Scientist: The target is a membrane-binding protein from an unclassified Chitinophaga, possibly just one domain of it. Its sequence is MAHPARLQNKLLWLVLLYHFAHCTQQSQKEIVKRIINAKDVRFVMRNGVAWWGNEPFSGTVYMLYPGTGDTAWIESFINGKEEGVWKKIFPNGRLNEQRGFIDGKKSGEFIAYWESGKKQLQYFFKDGEYEGTCREWNRDGLLVREMNYHNGYEEGAQKQFYDNGKIRSNYIVHNGKRYGLLGTKSCVNVSDSVFKR

The starting design is a 76-residue minibinder: MSEVYFGKGEFKGIEVEIEVVKEDDDIEIIFEWDGDVDLSEEELEELIEKVSDIDDDDIDKAVEKLKKKGFNIEEE

Co-folded model of the target and the binder:
Amino acid sequence: MAHPARLQNKLLWLVLLYHFAHCTQQSQKEIVKRIINAKDVRFVMRNGVAWWGNEPFSGTVYMLYPGTGDTAWIESFINGKEEGVWKKIFPNGRLNEQRGFIDGKKSGEFIAYWESGKKQLQYFFKDGEYEGTCREWNRDGLLVREMNYHNGYEEGAQKQFYDNGKIRSNYIVHNGKRYGLLGTKSCVNVSDSVFKR
Amino acid sequence: MSEVYFGKGEFKGIEVEIEVVKEDDDIEIIFEWDGDVDLSEEELEELIEKVSDIDDDDIDKAVEKLKKKGFNIEEE
């Protein structure tokens, strides 16, 4: 929560000390990266852009677990857009999820784990689109989904399984057409929980 | 009355500025550095760990902990 006196003093000091003649060029050229706690009220998401007061935020925002002070998650930005590695950590210290961004778009590996440490999902992205082989596992470590994508579209072999290992779907996509056992699409909410921070 | 301290330190050869602010019972610590300098994921986590044990409601104690971690802190 922002304190009026702190903001007031900081703004007055900056204005009075620095600058009618000399520092206009300097202030326009400087990019500052910050590490901040998520509780800082100067950090605000507006229309999909991260802000630090009146400027786009660059740097890393973190959250700590109450009581222990262990890191709960980190999120990084450049000029208000998602950038770099985003992590979420379980209270037991094991990695919950890790995501990558470049210039606000999902990029590279998105991986998540169950609290046991077993893999939950592994997706790949290029320029914000699914790319390559994306996998999901249940809590027992059994593969339940293996899907292949190119530029966000299914391409090649697509397999889904029930939790007991029985085949649910097993088809191939070629030129936008599906061939094989199409089954019923599985509804998995794991990726939504990963993205809701 | 606001309580604000500013400090400087060096982290892995990078000059880092520090702001320590108390509002009500909350103490906030902000690290700042030149945006042309990238810190690795491990370096970012290391800096976050330096403040993870600072849960004091007394700004002088928080500043003392930061000084023990190698930062020069002055009240403005």

Where does it sit?

Colleague: Its third strand pairs with the target's strand around K33 and I35, and its first helix lies against the neighboring sheet. All structures and binding effects here are computed predictions, not experimental measurements.

Scientist: What does V4Q do, in the binder's first strand?

Colleague: Predicted affinity is about the same. Neither side chain keeps steady contact with the target, so the starting design remains the baseline.

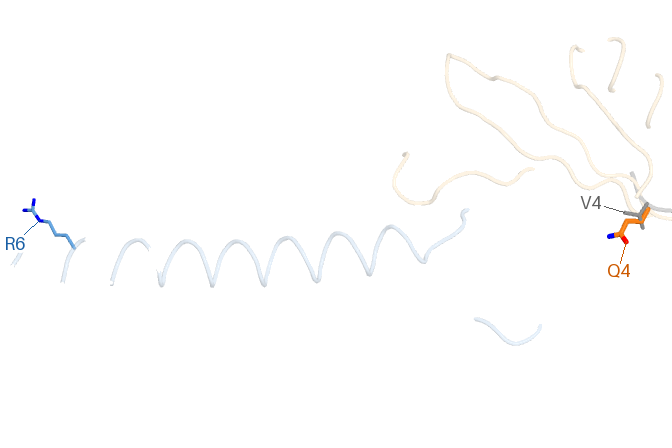
V4Q and the target's R6, with the old side chain gray, the new one orange and target residues blue. In every panel, a dashed line is a polar contact in that particular model; only those that persist from model to model count as bonds in the text.

Scientist: And E28M, in the third strand?

Colleague: Predicted affinity rises. Glutamate sits close to the target's D40, also negative, whereas methionine rests against both K39 and D40. Removing that repulsion probably helps. This candidate becomes the baseline.

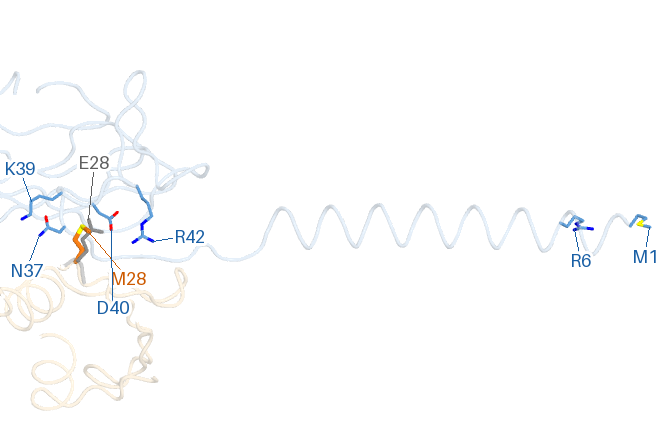
E28M with the target's N37, K39, D40 and R42.

Scientist: What about L47S, in the first helix?

Colleague: It is predicted to destabilize the complex. Leucine covers the target's I35, which the small, polar serine hardly reaches, and the binder's I48 loses touch with I35 too. Poorer hydrophobic burial is the likely cost.

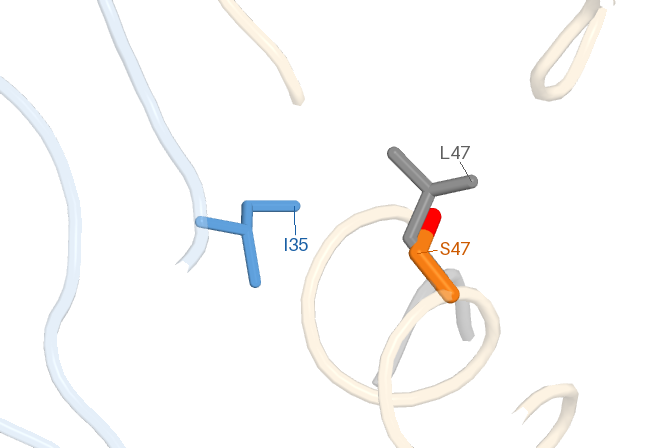
L47S beside the target's I35.

Scientist: How does M28K fare?

Colleague: Predicted affinity falls. Lysine meets the target's K39 and D40 just as methionine does, but forms no salt bridge. With both charges nearby, a neutral side chain may suit best. Methionine stays.

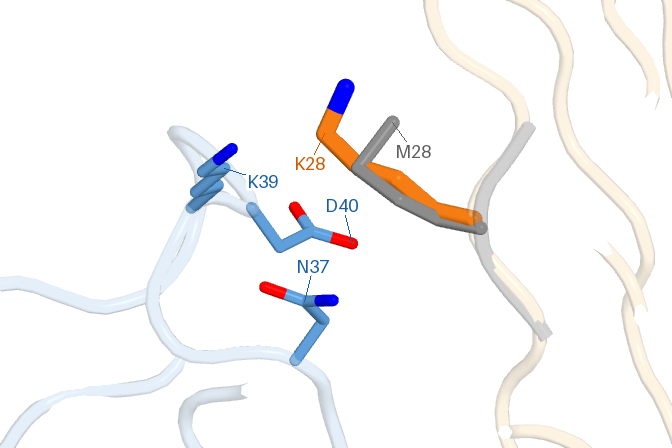
M28K with the target's N37, K39 and D40.

Scientist: And E32D, in the third strand?

Colleague: That is expected to be a much weaker binder. Glutamate lies against the target's V32 and forms a salt bridge with R34. With aspartate, the binder cannot be placed reliably, so its contacts offer no explanation.

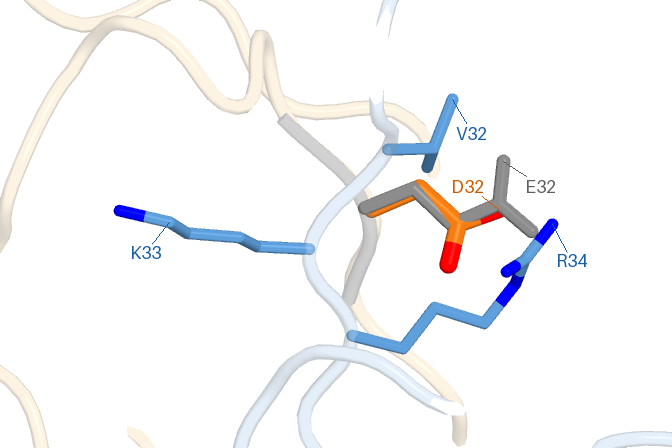
E32D with the target's V32, K33 and R34.

Scientist: What happens with D36S, in the loop after that strand?

Colleague: Predicted affinity hardly moves. Aspartate sits near the target's negative E30, while serine just grazes I31. Removing this like-charge pairing brings no evident benefit, and the baseline stands.

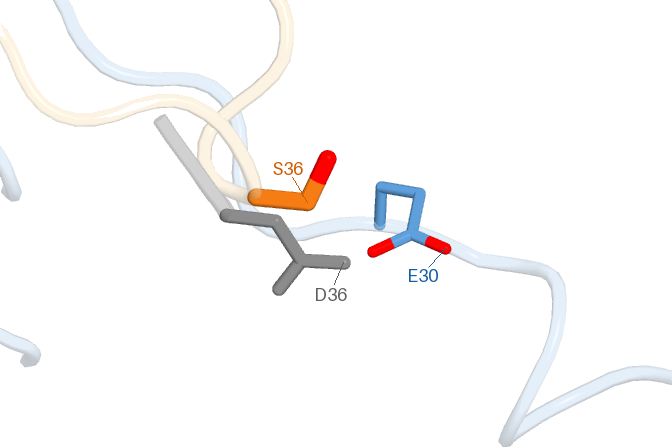
D36S near the target's E30.

Scientist: What about E32A?

Colleague: Predicted affinity is essentially unchanged, so the baseline keeps glutamate. Alanine gives up the salt bridge and only brushes the target's V32, K33 and R34. The bridge therefore looks dispensable. Aspartate's trouble may instead be its poor fit to strand geometry.

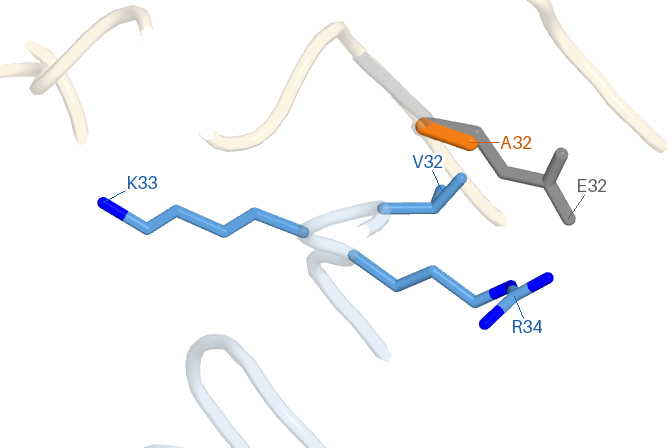
E32A with the target's V32, K33 and R34, the old binder overlaid on the new pose.

Scientist: And E45M with E49Q, both in the first helix?

Colleague: Together they are predicted to stabilize the complex. Position 45 trades a salt bridge with the target's K87 for contact with T71 and I74. Position 49, previously without a steady partner, hydrogen bonds to T71. Added nonpolar contact and the new bond could each help, but their shares cannot be separated. Both enter the baseline.

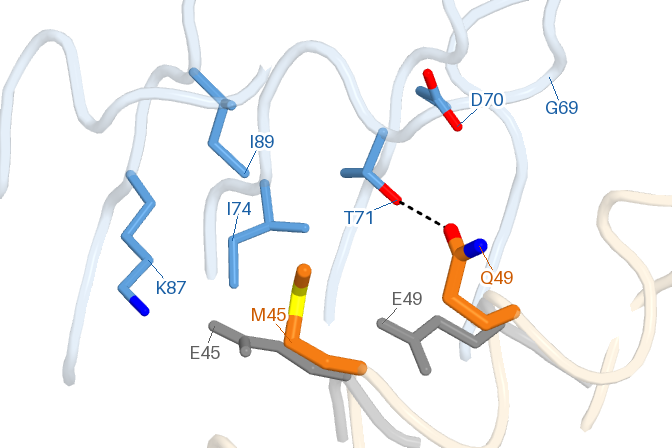
E45M and E49Q with the target's G69, T71, I74, K87 and I89.

Scientist: What does L44Y do, in the same helix?

Colleague: Predicted affinity is lower. Tyrosine keeps leucine's contact with the target's I35 and adds T60, so the contacts don't explain the drop. Perhaps the ring is too bulky. Leucine stays.

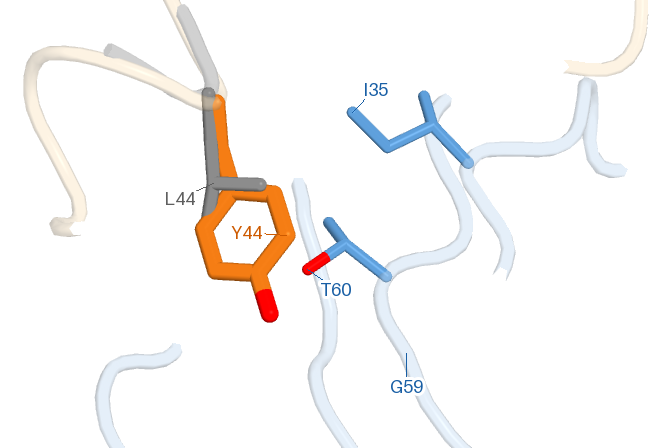
L44Y with the target's I35, G59 and T60.

Scientist: How about I30L in the third strand, together with M45N?

Colleague: Predicted affinity falls sharply. Leucine keeps isoleucine's contacts with the target's I36 and W52 but loses R34. Asparagine loses methionine's contact with I74 and scarcely meets T71. Both plausibly loosen the packing, though neither can be blamed alone. The baseline holds.

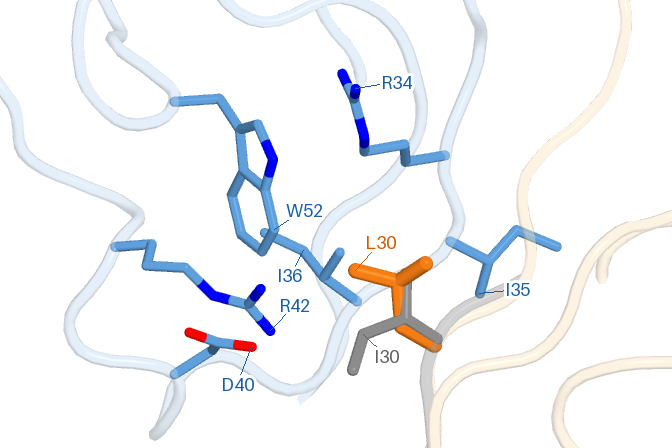
I30L with the target's R34, I35, I36, D40, R42 and W52.

Scientist: And G35W, just past the third strand?

Colleague: This candidate is expected to be a weaker binder. Tryptophan leans against the target's I31 and V32 and keeps the backbone hydrogen bond to K33, but glycine's backbone pairing with I31 disappears. Glycine's flexibility probably permits that pairing, and it stays.

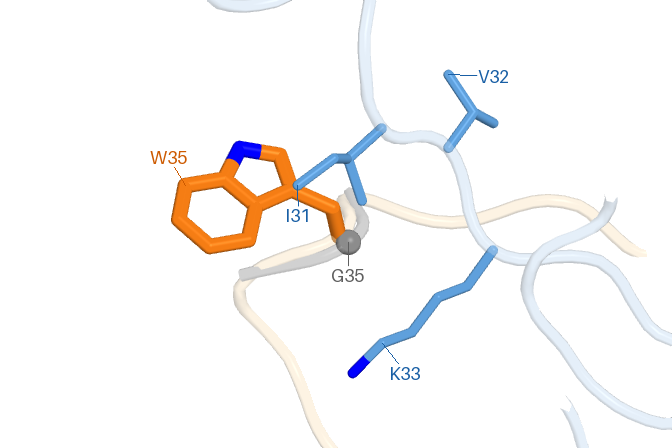
G35W with the target's I31, V32 and K33.

Scientist: What about D38K, further along that loop?

Colleague: Predicted affinity stays about level. The salt bridge to the target's K33 goes, and lysine finds no steady partner. Elsewhere, the binder's D26 gains a bridge to the target's K39, which might compensate. The baseline is unchanged.

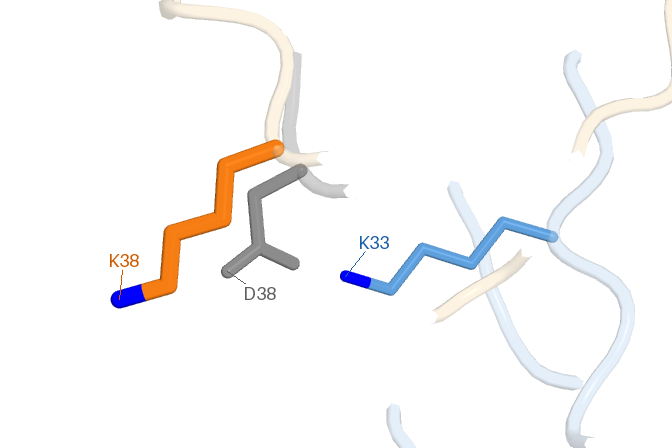
D38K near the target's K33.

Scientist: And W33Y, in the third strand?

Colleague: Predicted affinity is higher. Tyrosine keeps tryptophan's backbone pairing with the target's K33 and its contacts with K33 and I35, but drops R34. The binder's V37 gains a backbone hydrogen bond to the target's K33, and its L44 and M45 reach the target's T60 and I89, although its L47 leaves I35. The smaller ring may let the loop and helix settle better. This becomes the baseline.

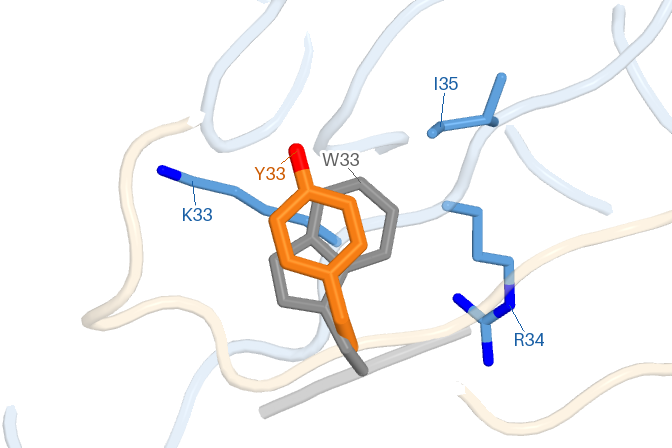
W33Y with the target's K33, R34 and I35.

Scientist: What does I48D do, in the first helix?

Colleague: It is predicted to destabilize the complex severely. Isoleucine nestles against the target's I35 and Y62, while the aspartate candidate has no dependable binding arrangement. Burying a charge on that hydrophobic patch is probably costly. Isoleucine stays.

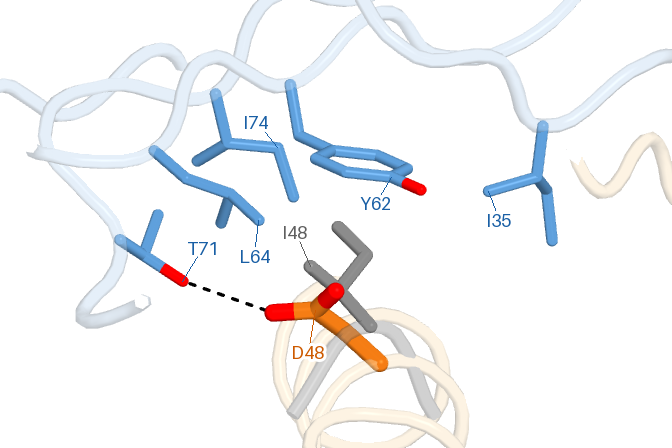
I48D with the target's I35, Y62, L64, T71 and I74.

Scientist: And E32D combined with Q49E?

Colleague: Predicted affinity is far lower. Here aspartate retains glutamate's contact with the target's V32 and its bridge to R34. Position 49 loses glutamine's hydrogen bonds to the target's T71 and G69 backbone, and glutamate cannot donate such bonds. That may contribute, but E32D alone is already very damaging in an earlier baseline. Neither change is kept.

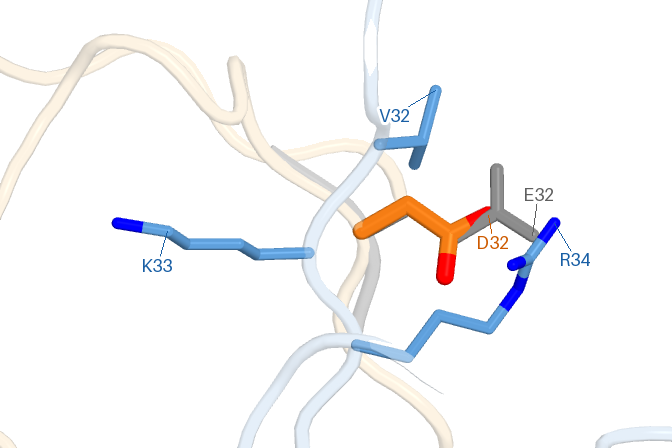
E32D with the target's V32, K33 and R34.

Scientist: Which design comes out best overall?

Colleague: The one carrying E28M, W33Y, E45M and E49Q. Its predicted affinity is far higher than the starting design's, and its interface is modelled with confidence. Its sequence is MSEVYFGKGEFKGIEVEIEVVKEDDDIMIIFEYDGDVDLSEEELMELIQKVSDIDDDDIDKAVEKLKKKGFNIEEE

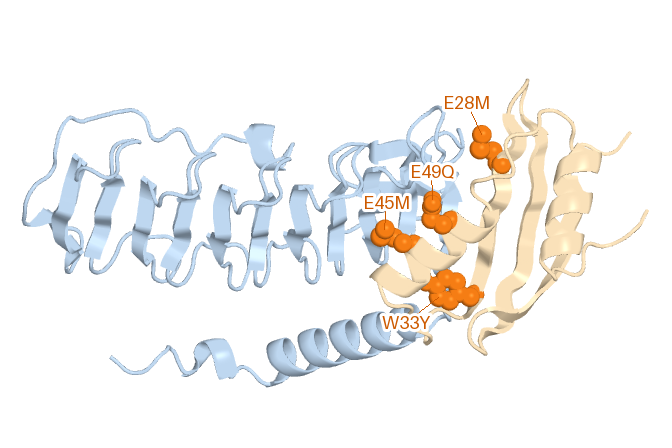
The final complex, target pale blue and binder pale orange, with side chains that differ from the start as orange spheres.

Scientist: So what does this target want from a binder?

Colleague: The predictions favor backbone pairing from binder positions 31, 33 and 35 to the target's I35, K33 and I31, with tyrosine over tryptophan at 33 and glycine at 35. They also favor hydrophobic cover around the target's I35 and Y62, supplied by the binder's F31, L44 and I48, with leucine preferred to serine at 47.

Beside the target's K39 and D40, neutral methionine at binder position 28 does better than either charge tried. Methionine at 45 and glutamine at 49 are favored as a pair, facing the target's T71 and I74. Isoleucine at 30 is worth keeping, though that evidence comes from a double change.

The salt bridges from binder positions 32 and 38 each appear optional. The predictions argue against aspartate at 32 or 48, and against bulky rings at 35 or 44, even where those rings touch more of the target.